# Design review: a minibinder against lumazine-binding protein

The target is the lumazine-binding protein from Sphingomonadales.

Target sequence: MSEDAIRGVVAAYYHAMVAGDETALRQVFDPEARFQGWRDGSEVRRDLDAFVSMLQTPYDGQLREEWRIDLLDRTGPVAIVRVVDWFRGRYYTDYLTLTERNGAWTIVNKGFYAHDADAKGIDDLGSGA

Starting binder sequence: MTESERLAALLRLRAKALVVVSLSGGEEAKAKLRAEIIEAARNDKEMAELFPDEIRELLEKLQ

Co-folded model of the target and the binder:
Amino acid sequence: MSEDAIRGVVAAYYHAMVAGDETALRQVFDPEARFQGWRDGSEVRRDLDAFVSMLQTPYDGQLREEWRIDLLDRTGPVAIVRVVDWFRGRYYTDYLTLTERNGAWTIVNKGFYAHDADAKGIDDLGSGA
Amino acid sequence: MTESERLAALLRLRAKALVVVSLSGGEEAKAKLRAEIIEAARNDKEMAELFPDEIRELLEKLQ
């Protein structure tokens, strides 16, 4: 039951991100969520407003839905989820931290790694070395 | 409307449905979204033809 709710929130996050749905994104993320990761050898740091703003930049490539939860680990009202997903021409490995407040799970942190643009499939990703 | 634009519209409806179901949306929110999906399919027959299984699953999720 808690894990199903967590899976639902993570799915909502992925679909909203791919579709560029700001309203849905602001419902699944804590307003003070932080986004930190690596892309092409550089660190990227964003807050929620910056993350949503980046999604408003038009993407002229083909939309593609491809993702998988690799790990879900919950202790009480705290959980971590590892996701591998396709977004705007790249695979990403995401590490999401969620907390439960007032009966609702929200994402409070996203760590991520952008895999090389030439990766061929979700099962074909390396460790980023 | 292109196929890519129709896919984006479908994904937005799916994200809304997942929010309603996962964040404890009430029966009124479910009914409103079901009506929105039915109206979208009625007004765009090509979308309904491209994604019939996806639309059915969304409506079932919101029951």
């Amino acid at each position: 039951m808690s894990e199903d709710a967590i899976r639902g929130v993570v799915a909502a996050y992925y679909h909203a991100m791919v579709a560029g749905d700001e309203t849905a994104l602001r419902q699944v993320f804590d307003p003070e969520a932080r986004f930190q990761g690596w892309r092409d050898g550089s660190e990227v740091r964003r807050d929620l407003d910056a993350f949503v703003s980046m999604l408003q930049t038009p993407y002229d490539g083909q939309l593609r839905e491809e993702w998988r939860i690799d790990l879900l680990d919950r202790t009480g009202p705290v959980a971590i989820v590892r996701v591998v997903d396709w977004f705007r021409g790249r695979y990403y490995t995401d590490y999401l931290t969620l907390t439960e407040r007032n009966g609702a799970w929200t994402i409070v942190n996203k760590g991520f790694y952008a895999h090389d643009a030439d990766a061929k499939g979700i099962d074909d990703l390396g460790s980023g070395a | 409307m292109t196929e890519s634009e129709r896919l984006a519209a479908l994904l937005r409806l799916r994200a809304k449905a997942l929010v309603v179901v996962s964040l404890s949306g009430g029966e009124e929110a479910k009914a409103k979204l079901r009506a929105e999906i039915i109206e979208a399919a009625r007004n765009d027959k090509e979308m309904a033809e491209l994604f019939p299984d996806e639309i059915r699953e969304l409506l079932e999720k919101l029951q």

All structures here are predicted, and every judgment about binding rests on computed interface scores rather than on experiment.

## 1. Val19 to Thr

Mutating Val19 to Thr in the binder's first helix gives a candidate that ranks lower than the starting sequence. Valine rests against target Ala24 and Gln27, whereas the threonine variant cannot be placed reliably. The two side chains are similar in shape, so trading a methyl for a hydroxyl probably costs a useful nonpolar contact. The start remains the parent sequence.

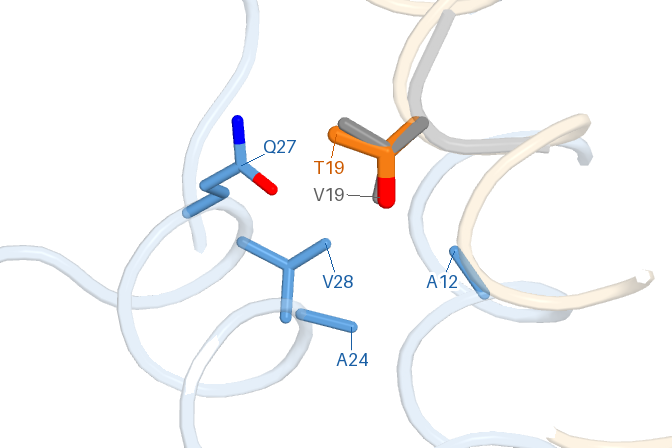
Binder Val19 to Thr, overlaid on the parent pose, with the old side chain gray, the new one orange, and target Ala12, Ala24, Gln27 and Val28 blue. Throughout, dashed lines are the polar contacts of just the one model drawn; the discussion ignores those that don't recur across predictions.

## 2. Ala8 to Ile and Leu18 to Met

This candidate pairs Ala8 to Ile with Leu18 to Met and is predicted to bind worse. In the parent sequence, Ala8 grazes target Ala19 and Leu63, while Leu18 lies across target Ala11, Ala12 and His15. The double mutant has no dependable pose, and neither mutation can be blamed individually. Both are dropped.

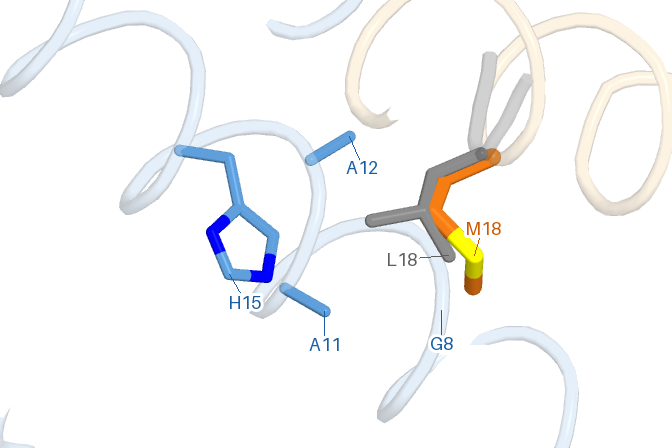
Binder Leu18 to Met beside target Gly8, Ala11, Ala12 and His15.

## 3. Gly25 to Lys

With Gly25 to Lys, the binder ranks far higher. This loop glycine makes no lasting contact with the target, and lysine only brushes target Gln27. So light a touch does not explain so large a gain, though replacing a flexible glycine may steady the backbone just beyond the first helix. The candidate becomes the parent sequence.

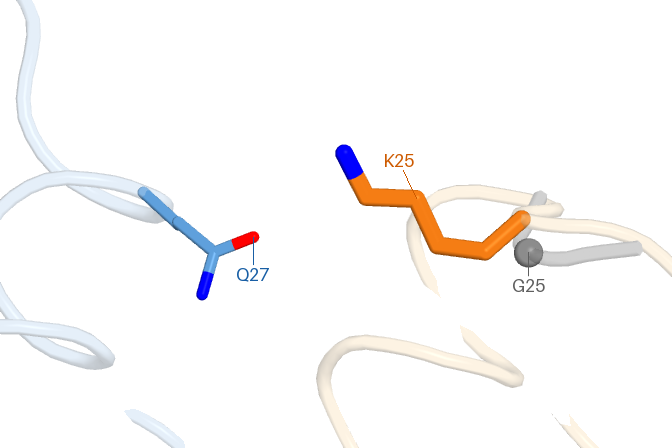
Binder Gly25 to Lys near target Gln27.

## 4. Leu11 to His and Val19 to Ser

Combining Leu11 to His with Val19 to Ser is expected to give a much weaker binder. Leu11 sits against target His15 and Val18, and Val19 against target Gln27, but the mutant finds no convincing placement. Both mutations make a hydrophobic contact residue more polar, a plausible cause of the loss, although their effects cannot be separated. The parent sequence stands.

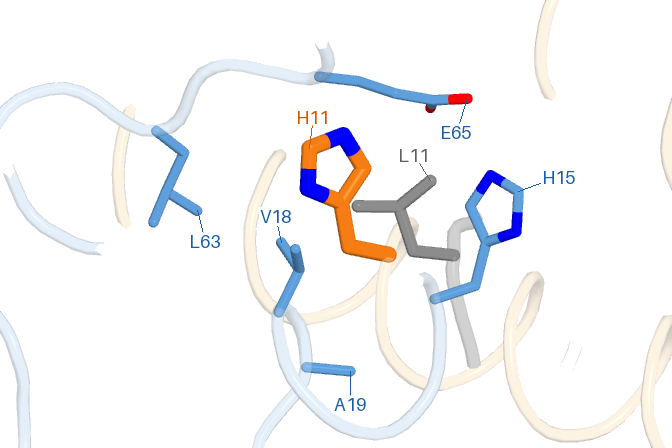
Binder Leu11 to His among target His15, Val18, Ala19, Leu63 and Glu65.

## 5. Ala15 to Phe

The Ala15 to Phe candidate is far inferior by the score and is set aside. The binder's alanine fits against target His15 and Ala16, and with phenylalanine the arrangement of the complex becomes uncertain. The helices probably approach too closely here to admit an aromatic ring.

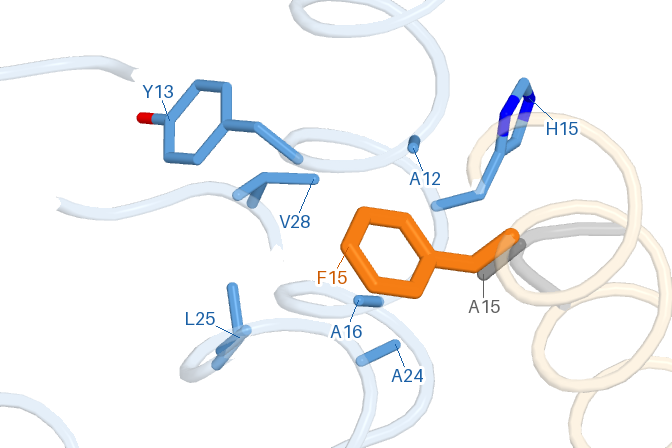
Binder Ala15 to Phe, overlaid on the parent pose, with target residues including Ala12, His15, Ala16 and Ala24.

## 6. Leu11 to Ala and Leu18 to Val

Together, Leu11 to Ala and Leu18 to Val rank far worse than the parent sequence. Leu11 covers target His15 and Val18, and Leu18 covers target Ala11 and Ala12. Shortening both leaves no trustworthy pose, perhaps because too much packing against the target helix is removed. Either mutation could dominate, and neither is kept.

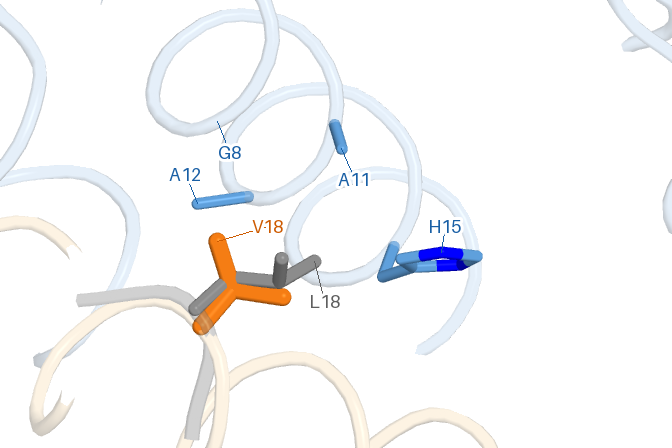
Binder Leu18 to Val beside target Gly8, Ala11, Ala12 and His15.

## 7. Val19 to Gln

Changing Val19 to Gln yields a candidate predicted to bind much worse, so valine stays. Glutamine could in principle hydrogen-bond to target Gln27, which valine leans on, but no reliable complex emerges. Taken with the threonine and serine candidates, this suggests that the position prefers a compact nonpolar side chain.

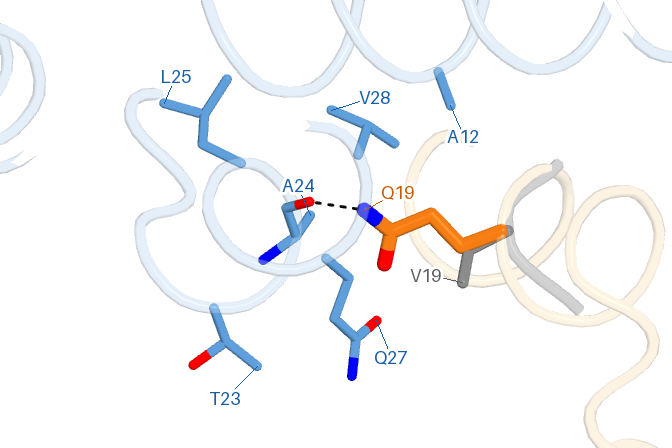
Binder Val19 to Gln with target residues including Ala12, Ala24, Gln27 and Val28.

## 8. Arg14 to Tyr

The mutation Arg14 to Tyr ranks far lower. Arginine forms a salt bridge with target Glu65, and both hydrogen-bonds to and lies against target His15. Tyrosine retains only the packing, and binder Arg12 also loses its contact with target Asp21. A neutral ring apparently cannot substitute for a long, positive side chain here, and Arg14 is retained.

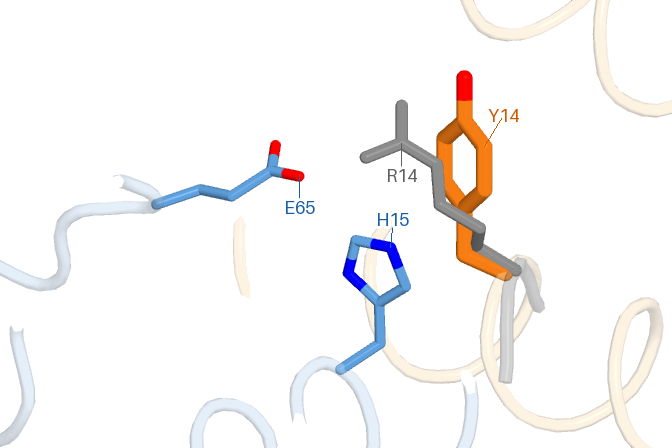
Binder Arg14 to Tyr near target His15 and Glu65.

## 9. Ser4 to Gln

Near the start of the first helix, Ser4 to Gln is inferior by the score. Serine only skims target Gly61, Gln62 and Leu63. Glutamine hydrogen-bonds to Gln62 and to the backbone of Gly61 and Leu63 in that loop, while nestling against Gln62 and Leu63. These added contacts do not account for the lower rank, and they show that a busier interface need not score better. The parent sequence is unchanged.

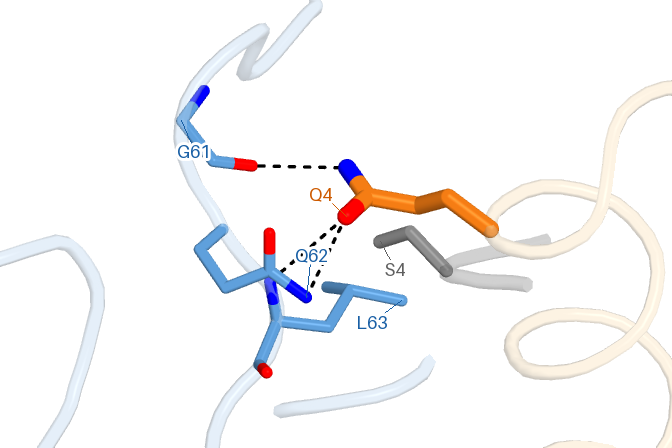
Binder Ser4 to Gln beside target Gly61, Gln62 and Leu63.

## 10. Arg12 to Asn

A candidate carrying Arg12 to Asn is expected to be a far weaker binder and is not taken forward. Arginine hydrogen-bonds to the backbone of target Ala19 and lies along target Ala19 and Asp21. The asparagine variant has no well-defined pose. Its amide can also donate hydrogen bonds, but it is probably too short, and it offers no positive charge to the nearby aspartate.

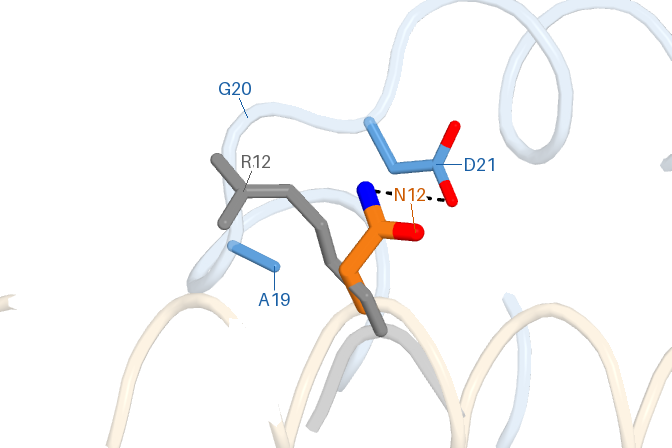
Binder Arg12 to Asn near target Ala19, Gly20 and Asp21.

## 11. Ser4 to Asn

With Ser4 to Asn, the candidate is predicted to bind better. Where serine makes only glancing contact, asparagine hydrogen-bonds to the backbone of target Gly61 and Leu63 and settles against target Gln62 and Leu63. Glutamine makes these contacts too yet ranks lower, so the shorter amide may reach the loop with less strain or less loss of freedom. Asn4 joins Lys25 in the parent sequence.

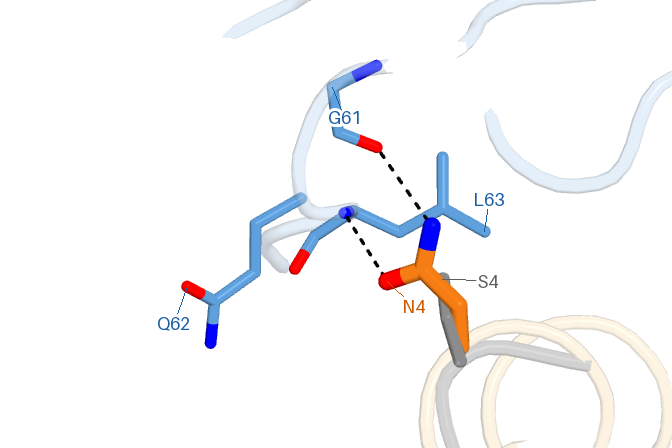
Binder Ser4 to Asn beside target Gly61, Gln62 and Leu63.

## 12. Ser22 to Val

Mutating Ser22 to Val makes the binder rank much worse. Serine sits over target Gly8, where the absence of a side chain allows a close approach to the helix backbone. The valine variant cannot be positioned with confidence, possibly because its branched side chain crowds this spot or because the hydroxyl is missed. Serine stays.

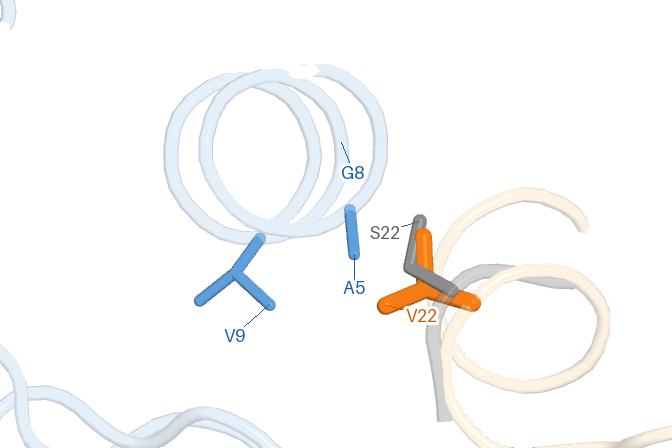
Binder Ser22 to Val near target Ala5, Gly8 and Val9.

## 13. Leu18 to Ile

The Leu18 to Ile candidate ranks far lower and is discarded. Isoleucine keeps leucine's contacts with target Ala11 and Ala12 and adds target Gly8. Elsewhere, however, binder Ala15, Ser22 and Leu23 lose their packing against target His15, Gly8 and Gln27, respectively. Branching next to the backbone may disturb how the whole helix sits, which would also fit the earlier candidate with valine here.

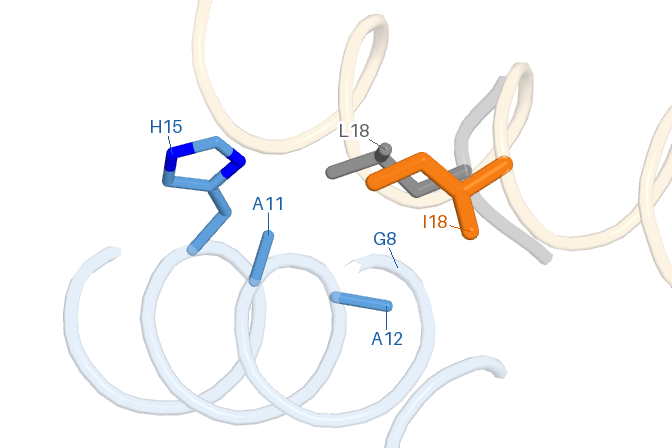
Binder Leu18 to Ile beside target Gly8, Ala11, Ala12 and His15.

## 14. Ser22 to Tyr

With Ser22 to Tyr, the binder is predicted to bind far worse. Serine's contact with target Gly8 disappears, tyrosine finds no consistent partner, and the binder shifts on the target. As with valine, the likely reading is that there is little room for anything larger than serine. The parent sequence is retained.

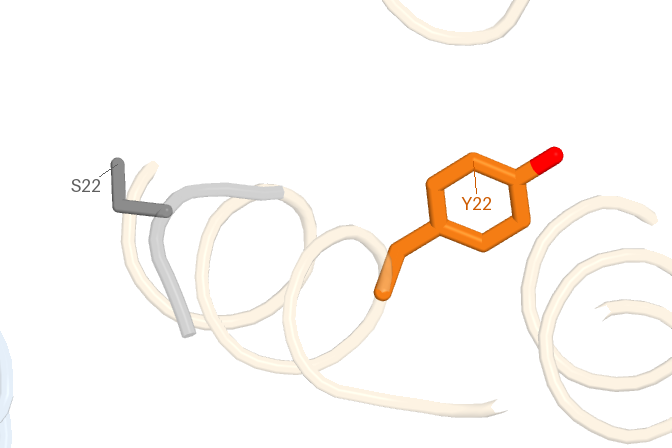
Binder Ser22 to Tyr, with the old binder overlaid on the new pose and no target residue near enough to draw.

## 15. Ala8 to Val and Ala15 to Thr

The pairing of Ala8 to Val and Ala15 to Thr ranks worse. Val8 firms up a marginal contact with target Ala19, but Thr15 exchanges alanine's fit against target His15 and Ala16 for faint contacts with these and neighboring residues. Binder Leu7 gains contact with target Arg64, and binder Arg12 a hydrogen bond to the backbone of target Gly20, while binder Val19 comes off target Gln27. Crowding at position 15 would agree with the phenylalanine result, but the two mutations are not separated. Neither is carried forward.

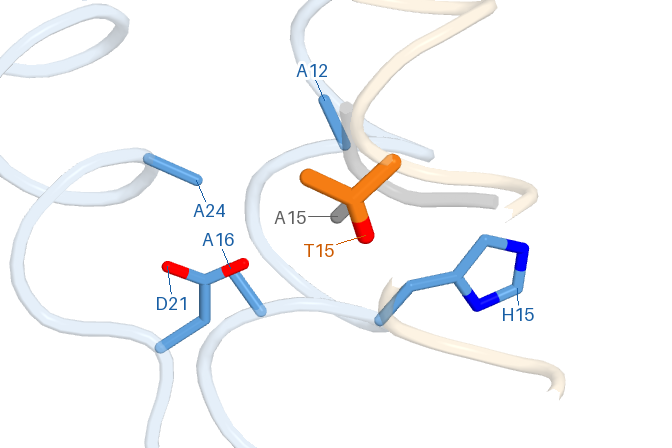
Binder Ala15 to Thr among target Ala12, His15, Ala16, Asp21 and Ala24.

## 16. Leu11 to Ile and Leu18 to Glu

This candidate combines Leu11 to Ile with Leu18 to Glu and is superior by the score. Ile11 keeps leucine's contacts with target His15 and Val18 and extends to target Ala19 and Glu65. Glu18 still lies on target Ala11 and Ala12, now also meets target His15, and hydrogen-bonds to that histidine and to the Ala12 backbone. Glutamate's unbranched stem seems to preserve packing while its tip adds polar contacts, although either mutation could supply the gain. Both enter the parent sequence.

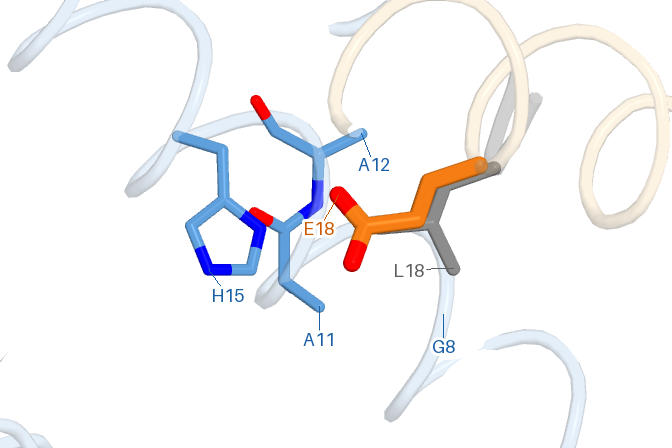
Binder Leu18 to Glu beside target Gly8, Ala11, Ala12 and His15.

## 17. Glu18 to Arg

The charge reversal Glu18 to Arg is expected to make a much weaker binder. Arginine stays against target His15 and forms a salt bridge with target Glu65, but gives up glutamate's hydrogen bonds and its packing against target Ala11 and Ala12. Binder Leu23 also loses touch with target Gln27. The new salt bridge appears not to repay the lost fit along the target helix, so Glu18 remains.

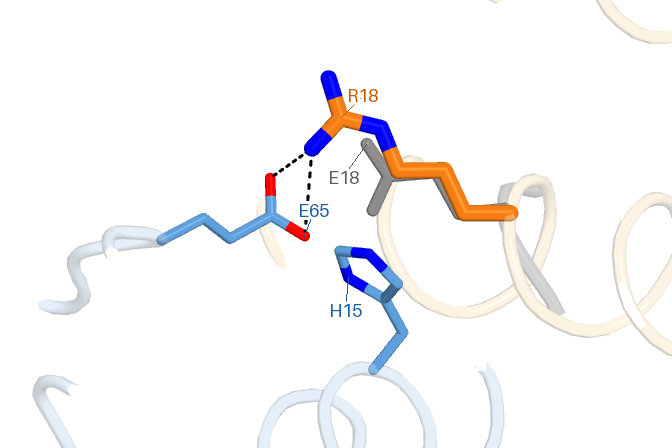
Binder Glu18 to Arg near target His15 and Glu65, with the old binder overlaid on the new pose.

## The best candidate and what the predictions favor

Candidate 16 is the best overall, carrying Ser4 to Asn, Leu11 to Ile, Leu18 to Glu and Gly25 to Lys. It ranks far higher than the start, and its interface is predicted with confidence.

Final binder sequence: MTENERLAALIRLRAKAEVVVSLSKGEEAKAKLRAEIIEAARNDKEMAELFPDEIRELLEKLQ

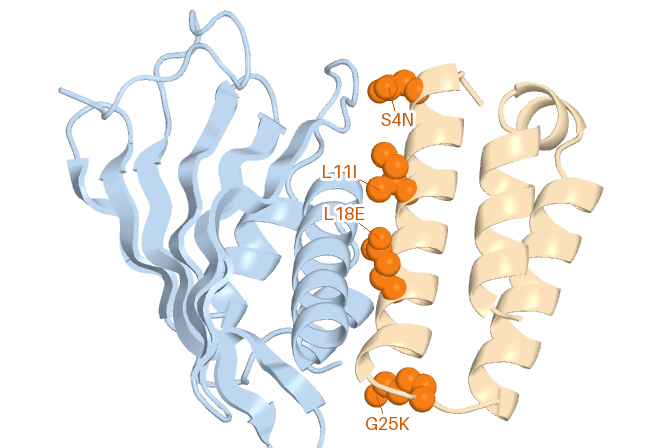
The whole final complex, with the target pale blue, the binder pale orange and side chains that differ from the start as orange spheres.

The predictions favor a binder helix laid closely along the target from Gly8 to Ala19. Its nonpolar contacts are aliphatic: Leu7 meets target Leu63, Ile11 meets target His15, Val18 and Ala19, Val19 meets target Ala24 and Gln27, and Leu23 also meets Gln27. Small side chains are preferred at binder positions 15 and 22, where alanine and serine appear to let the helices come together.

Polar side chains of suitable length complete the modelled interface. Asn4 hydrogen-bonds to target Gln62 and the loop backbone on either side, Arg12 to the backbone of target Ala19, and Glu18 to target His15 and the Ala12 backbone. Arg14 pairs with target Glu65, and in the final complex Lys25 hydrogen-bonds to target Gln27.

On the binder, the predictions argue against extra bulk at positions 15 and 22, polar replacements for Val19, glutamine at 4, isoleucine or arginine at 18, and glycine at 25. They also favor keeping the long, positive side chains at 12 and 14, and disfavor gaining a local contact at the expense of packing along the rest of the helix.